# Designing a minibinder against a Pseudomonadaceae phage-like protein

The target is a phage-like protein from Pseudomonadaceae.

Target sequence: MTHRQTYTVLIPFPTGGGHWSTVGEELDLLDIEASALRTAGRLELTSVLAAKDTTPAKKATTKKAD

Starting binder: SNPDKKAARRMRRARKQIKKLIGLMKKAIKEDGMSRKKVEKLARKTTKISVIVYLGIPEAKSEAAIRMIDLVVDLINSLRDLIVN

Predicted structure:
């Protein structure tokens, strides 16, 4: 079964038809759809980027009031 | 030694290979698919040639660059259809 994952655009790339992605845009793509773009540095798994921004200390420090 | 001629040859060669791969994938779709081993090989080729295109024309907005990207999109969609179907 094919599974889509969420990728965040790092560097704009053409998406076809003369259209371009924008930095920060989130795309739901299959691995085969994302493979070349990820290798070329144009996007990265959103979860990977979130992990770089969230250290273990962030889980111990919450500013959100619930 | 002209950089524009080298780039044009590289892109022309890539275009030819992309069209060949699209043809193979579309034929396989019509003929009930392709073996998993062969699909994996085509996926690796697809990634390799697509990287060459994205790195070769990243800022180009010419009609030729747009057509080349449309071919890459068609290639990726054909591979997706082969795998999903």
């Amino acid at each position: 079964m094919t599974h889509r994952q969420t990728y965040t655009v790092l560097i704009p790339f053409p998406t076809g038809g003369g259209h371009w992605s924008t930095v920060g845009e989130e795309l739901d793509l299959l691995d085969i759809e994302a493979s070349a773009l990820r290798t070329a540095g144009r996007l990265e798994l959103t979860s990977v980027l979130a992990a770089k921004d969230t250290t273990p200390a962030k889980k111990a420090t919450t500013k959100k009031a619930d | 030694s002209n950089p524009d001629k080298k780039a044009a040859r590289r892109m022309r060669r890539a275009r030819k290979q992309i069209k060949k791969l699209i043809g193979l994938m579309k034929k396989a779709i019509k003929e009930d698919g392709m073996s998993r081993k062969k699909v994996e090989k085509l996926a690796r080729k697809t990634t390799k040639i697509s990287v060459i295109v994205y790195l070769g024309i990243p800022e180009a907005k010419s009609e030729a660059a747009i057509r080349m990207i449309d071919l890459v999109v068609d290639l990726i969609n054909s591979l997706r259809d082969l795998i999903v179907n």

All structures and outcomes here are computed predictions, and none has been measured.

## 1. What does T47I+Y54I+I83E do to the starting binder?

It brings a large predicted loss. In the starting binder, Thr47 on helix 2 hydrogen-bonds to target Ser35, while Tyr54 rests on target Ala36 and Leu37 and Ile83 on helix 3 meets target Ile32. The substitutions remove a hydroxyl and an aromatic ring and put a charge at a nonpolar contact. Any of these could matter, but the new complex is too uncertain to tell.

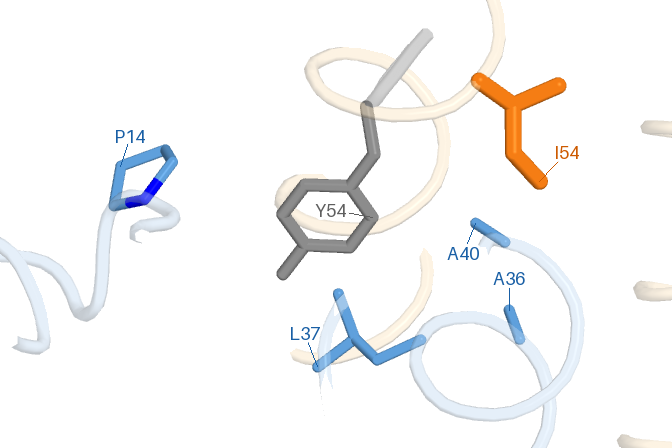
Y54I near target Pro14, Ala36, Leu37 and Ala40, with the old side chain gray, the new one orange and target residues blue. Here and below, any dashes link polar atoms that lie close in one sampled model; a bond that most other predictions lack is treated as absent in the text.

## 2. How does I69L+S78E compare?

It is about level by the score, so the starting binder remains the baseline. On binder helix 3, Leu69 keeps isoleucine's contact with target Pro14 and adds Trp20, while position 78 has no stable partner before or after. The binder shifts, gaining some contacts and losing others, which may cancel out.

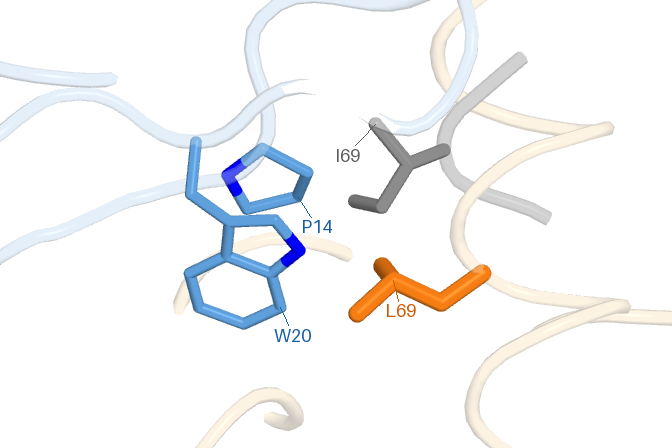
I69L beside target Pro14 and Trp20, with the old binder laid onto the new pose.

## 3. What follows from R80I?

This substitution is expected to enhance affinity, and the design becomes the baseline. Arg80 on binder helix 3 lies against target Leu30 and Ile32 and forms a salt bridge with Glu33. Isoleucine gives up that bridge and packs against Ile32 and Glu33.

The binder also moves, bringing its Ile57 onto target Pro14, Trp20 and Arg42, while its Thr47 and Asp70 lose hydrogen bonds. A compact nonpolar side chain may allow a fit worth more than the lost polar contacts.

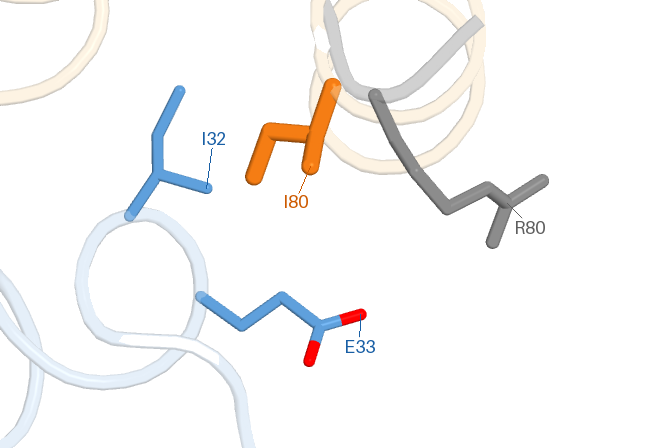
R80I beside target Ile32 and Glu33, with the old binder laid onto the new pose.

## 4. How does the binder fare with T46L+T47N?

It is a far poorer predicted binder. On helix 2, Asn47 keeps threonine's packing against target Ser35 and Ala36 and adds hydrogen bonds to Ser35 and the Ala36 backbone. Binder position 46 has no lasting contact in either form. The pose changes, however, separating binder Ile57 from target Arg42 and binder Val73 from target Pro14 and Thr15, losses that may outweigh the new bonds.

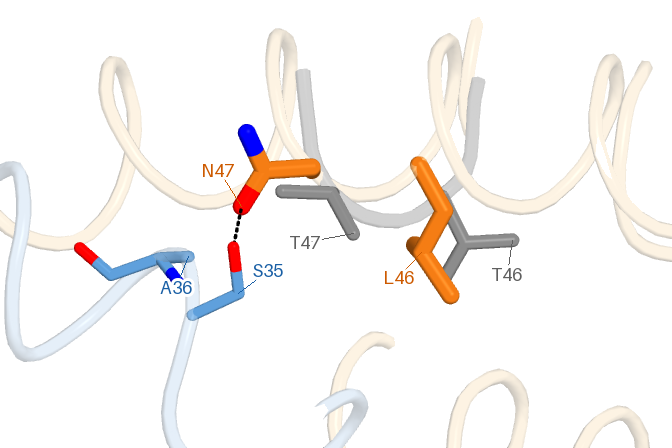
T46L+T47N with target Ser35 and Ala36.

## 5. What is the effect of A43S?

It is predicted to be damaging. Ala43 on binder helix 2 sits against target Ile32, whereas serine only grazes it. A hydroxyl is a less natural neighbor for isoleucine's hydrocarbon side chain, and weakening this small nonpolar contact probably explains the loss in this baseline.

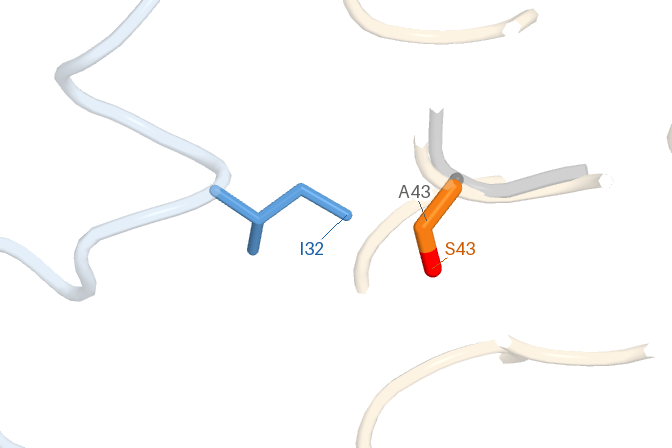
A43S next to target Ile32.

## 6. What happens with D70Y+V73Y+N77A?

The design is far inferior by the score. In the baseline's helix 3, Asp70 skims the target, Val73 nestles against target Pro14 and Thr15, and Asn77 hydrogen-bonds to the Thr15 backbone. Two tyrosines might crowd this target loop, and alanine cannot supply the side-chain bond. With no reliable placement for the variant, these remain guesses.

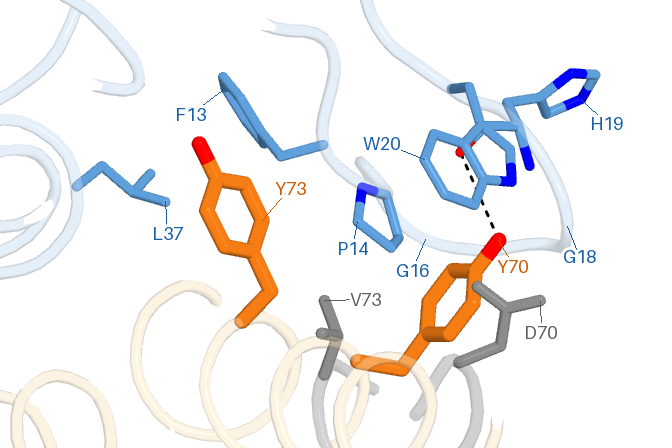
D70Y+V73Y among target residues including Phe13, Pro14, Gly18 and Trp20.

## 7. Where does T47Y+I66Q+V73S leave the design?

It is expected to reduce affinity greatly. Binder Thr47, which lies against target Ser35 and Ala36, becomes much bulkier. Binder Val73, on target Pro14 and Thr15, turns polar, as does binder Ile66 at the edge of target Trp20. Crowding and lost nonpolar packing are both plausible, but the variant has no dependable modelled arrangement.

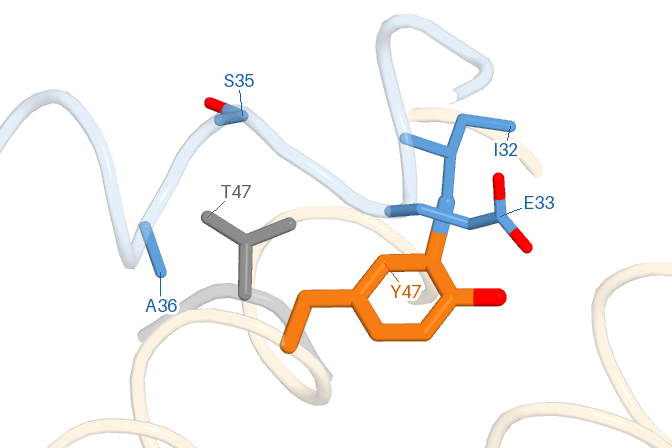
T47Y with target Ile32, Glu33, Ser35 and Ala36.

## 8. What does T47N do by itself?

The result is a predicted loss. Binder Asn47 trades threonine's packing for hydrogen bonds to target Ser35 and the Ala36 backbone, and binder Ile57 again leaves target Arg42. Polar groups must shed water to bond across an interface, so the new bonds may not repay the lost packing in this setting.

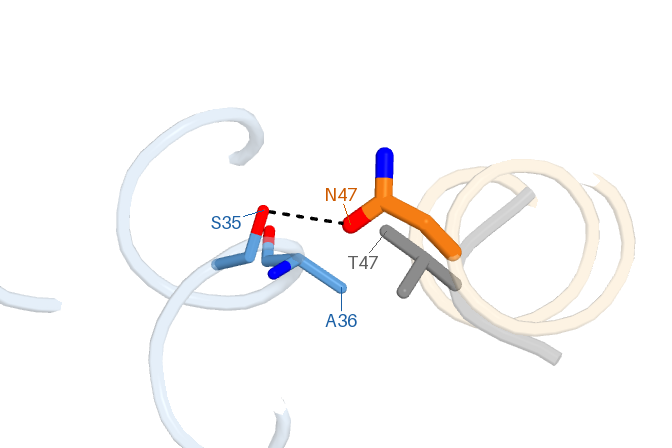
T47N beside target Ser35 and Ala36.

## 9. How does S50D+V51I+L55S turn out?

It is predicted to be very damaging. Along the baseline's helix 2, Ser50 brushes target Ala36, Val51 contacts target Ala36 and Thr39, and Leu55 covers target Ala40. This largely nonpolar patch may be ill suited to a new charge, extra bulk or a small polar replacement for leucine. The variant cannot be placed with confidence, and no single cause is isolated.

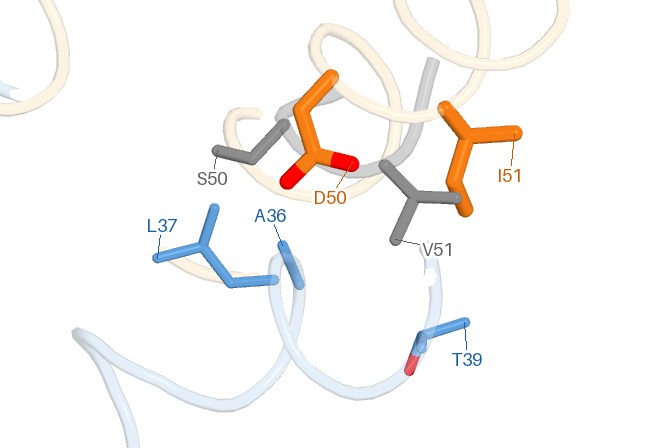
S50D+V51I near target Ala36, Leu37 and Thr39, with the variant laid onto the earlier pose.

## 10. What comes of T47N+I69L+L75A?

This is a better predicted binder, and all three substitutions enter the baseline. Binder Asn47 again swaps packing for bonds to target Ser35 and the Ala36 backbone. Where binder Ile69 hardly reaches target Pro14, leucine engages both Pro14 and Trp20. Binder position 75 has no steady partner either way.

Unlike in design 8, binder Ile57 keeps its contact with target Arg42. Leucine's fit against the two rings may help, but the gain belongs to the combination.

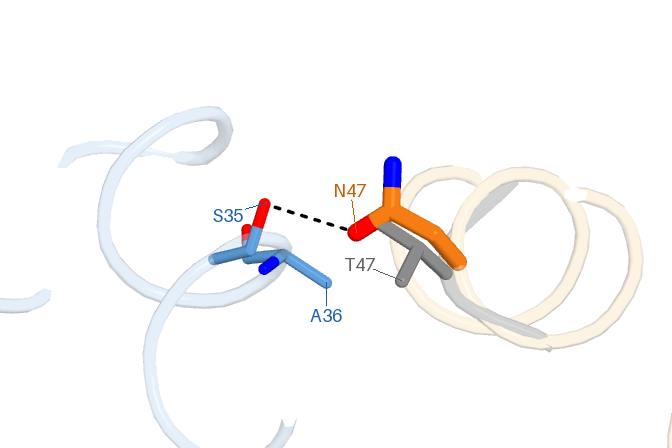
T47N with target Ser35 and Ala36.

## 11. What difference does A43M+Y54H make?

A large predicted loss follows. Binder Met43 makes fuller contact with target Ile32 than alanine now does, while His54 keeps tyrosine's contact with target Leu37 but loses Ala36. The smaller, more polar ring may cover this patch less well, although a cost from methionine's bulk cannot be excluded.

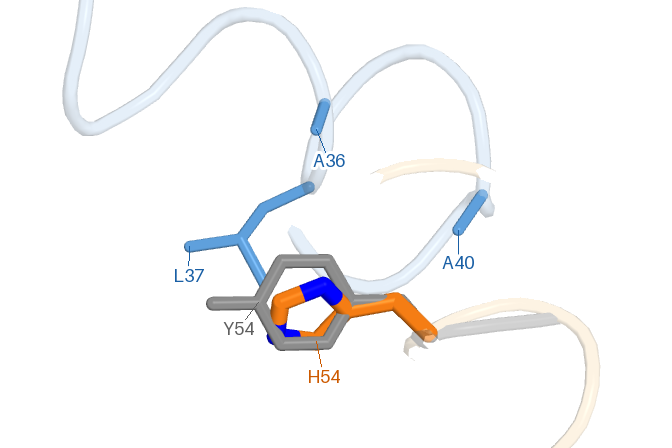
Y54H near target Ala36, Leu37 and Ala40.

## 12. How does N47T+S50A+N77L compare with the baseline?

By the score it is far inferior. The substitutions remove two binder asparagines: Asn47, bonded to target Ser35 and Ala36, and Asn77, bonded to the target's Thr15 backbone. Binder Ser50 has only a marginal contact to lose. Since earlier baselines accommodate Thr47, suspicion leans toward Leu77, whose side chain cannot hydrogen-bond, but there is no trustworthy pose to support this.

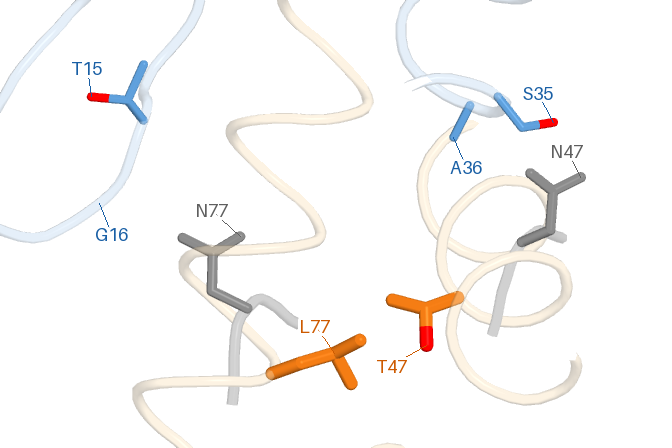
N47T+N77L near target Thr15, Gly16, Ser35 and Ala36, with the variant laid onto the earlier pose.

## 13. What does G56S+D81S change?

The pair is predicted to be advantageous and is carried into the baseline. Neither position 56 on binder helix 2 nor position 81 on helix 3 touches the target consistently, before or after, and binder Ile57 loses contact with target Phe13. The contacts do not explain the gain. Replacing a flexible glycine might steady the helix.

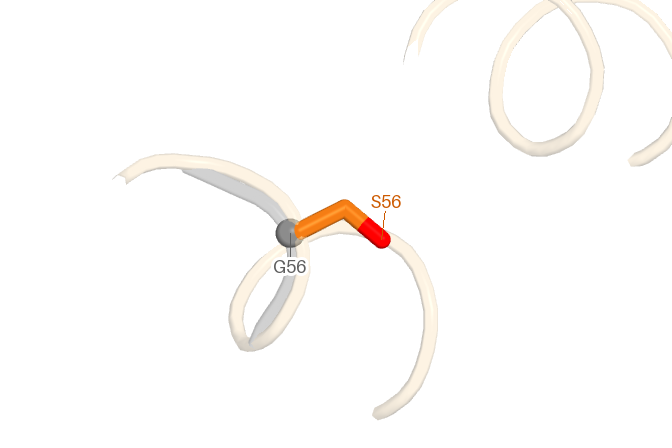
G56S, with no target residue close enough to be drawn.

## 14. What is the outcome of L55K+D70E+I83T?

It is expected to reduce affinity. Binder Lys55 still reaches target Ala40, and Glu70 replaces aspartate's glancing contacts with a hydrogen bond to target Trp20. However, binder Thr83 keeps little of isoleucine's contact with target Ile32, and binder Ile57 exchanges target Pro14 for Phe13. Making two nonpolar contact residues more polar may cost more than the bond returns.

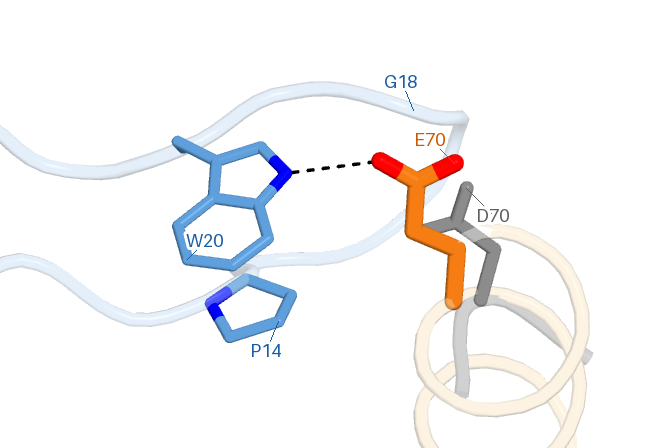
D70E with target Pro14, Gly18 and Trp20.

## 15. How does the binder respond to A43S+N47D+R67K?

The set is predicted to be tolerated, with no clear gain, and the baseline stays. Binder Asp47 bonds to target Ser35 and the Ala36 backbone as asparagine does, and binder position 67 has no regular contact. Binder Ala43 now only grazes target Ile32, as does serine, so there may be less to lose than in design 5.

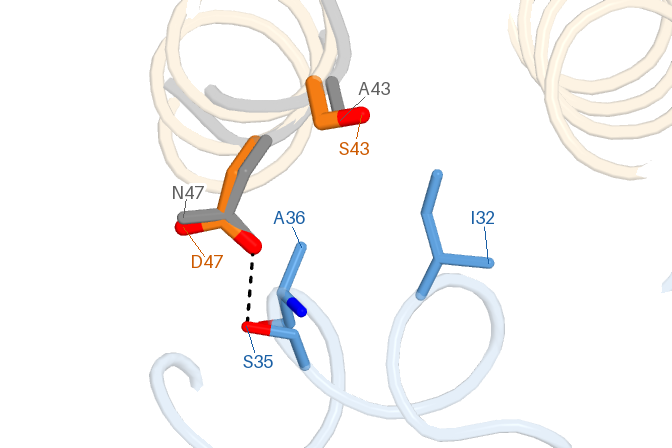
A43S+N47D beside target Ile32, Ser35 and Ala36.

## 16. What results from K30R+A43S?

Predicted affinity is essentially unchanged, and neither substitution is kept. Position 30 on binder helix 1 retains its positive charge and has no stable target partner. At binder position 43, alanine and serine both touch target Ile32 only lightly, again suggesting that this exchange matters little once the contact is marginal.

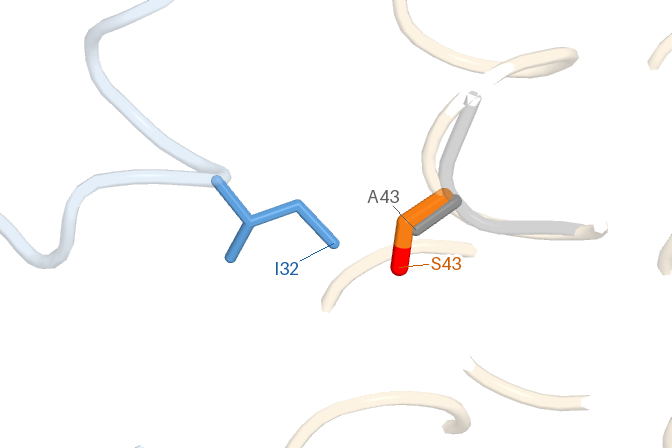
A43S beside target Ile32.

## 17. How does Y54Q+L69F fare?

It makes a much poorer predicted binder. The baseline's Tyr54 covers target Ala36 and Leu37, and its Leu69 fits against target Pro14 and Trp20. Glutamine lacks tyrosine's broad ring, while phenylalanine may be too large for leucine's place. The variant's position is too uncertain to distinguish these explanations.

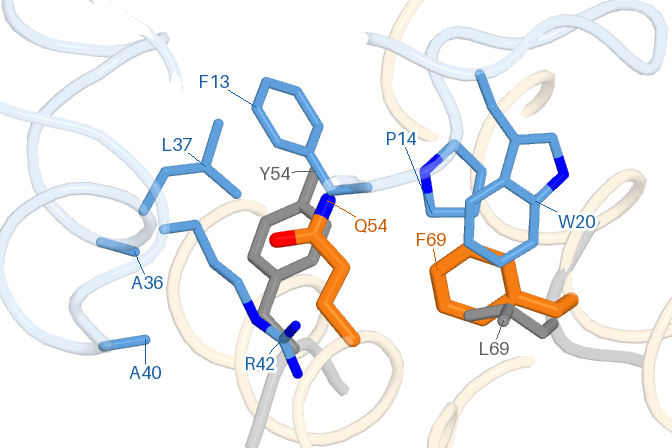
Y54Q+L69F among target residues including Pro14, Trp20, Ala36 and Leu37.

## 18. What does S50N+L55A+D74N do?

It gives a large predicted loss. Binder position 50 still just brushes target Ala36, and Asn74 preserves aspartate's bond to the target's Gly17 backbone. Shortening binder Leu55 removes its contact with target Ala40, a plausible cause that is not tested alone. New bonds from binder Asp70 to the target backbone at Gly17 and Gly18 apparently do not compensate.

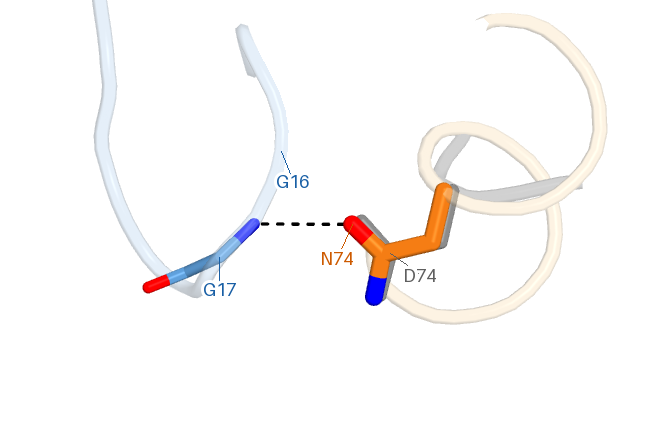
D74N next to target Gly16 and Gly17.

## What does this target want from a binder?

Design 13 is the best overall and is far superior to the start by the score. It carries T47N+G56S+I69L+L75A+R80I+D81S, and its interface is predicted with confidence.

Final binder: SNPDKKAARRMRRARKQIKKLIGLMKKAIKEDGMSRKKVEKLARKTNKISVIVYLSIPEAKSEAAIRMLDLVVDAINSLISLIVN

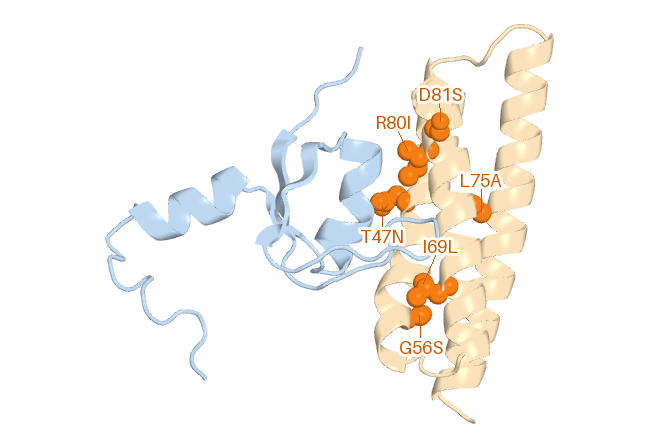
The final complex, with the target pale blue, the binder pale orange and side chains that differ from the start as orange spheres.

The predictions favor a mostly nonpolar face across binder helices 2 and 3. The clearest evidence is for isoleucine over arginine at position 80, which joins Ile83 and Val84 in covering target Leu30, Ile32 and Glu33. Binder Val51, the aromatic Tyr54 and Leu55 cover the target helix from Ala36 to Ala40. The binder's branched Ile57, Leu69 and Val73 gather around target Pro14, with the first two also reaching Trp20.

The favored polar contacts mostly involve the target backbone. Binder Asp74 and Asn77 bond to the target loop at Gly17 and Thr15, respectively. Binder Asn47 bonds to target Ser35 and Ala36, a role aspartate can also fill, but T47N is part of a predicted gain only alongside I69L+L75A. G56S+D81S is favored without any steady contact.

The predictions argue against smaller or more polar residues at binder positions 54, 55 and 83, against aromatic bulk at 47, 69 and 73, and against nonpolar replacements for Asn77, though all these warnings come from combined substitutions. They also discourage adding hydrogen bonds at the expense of existing packing.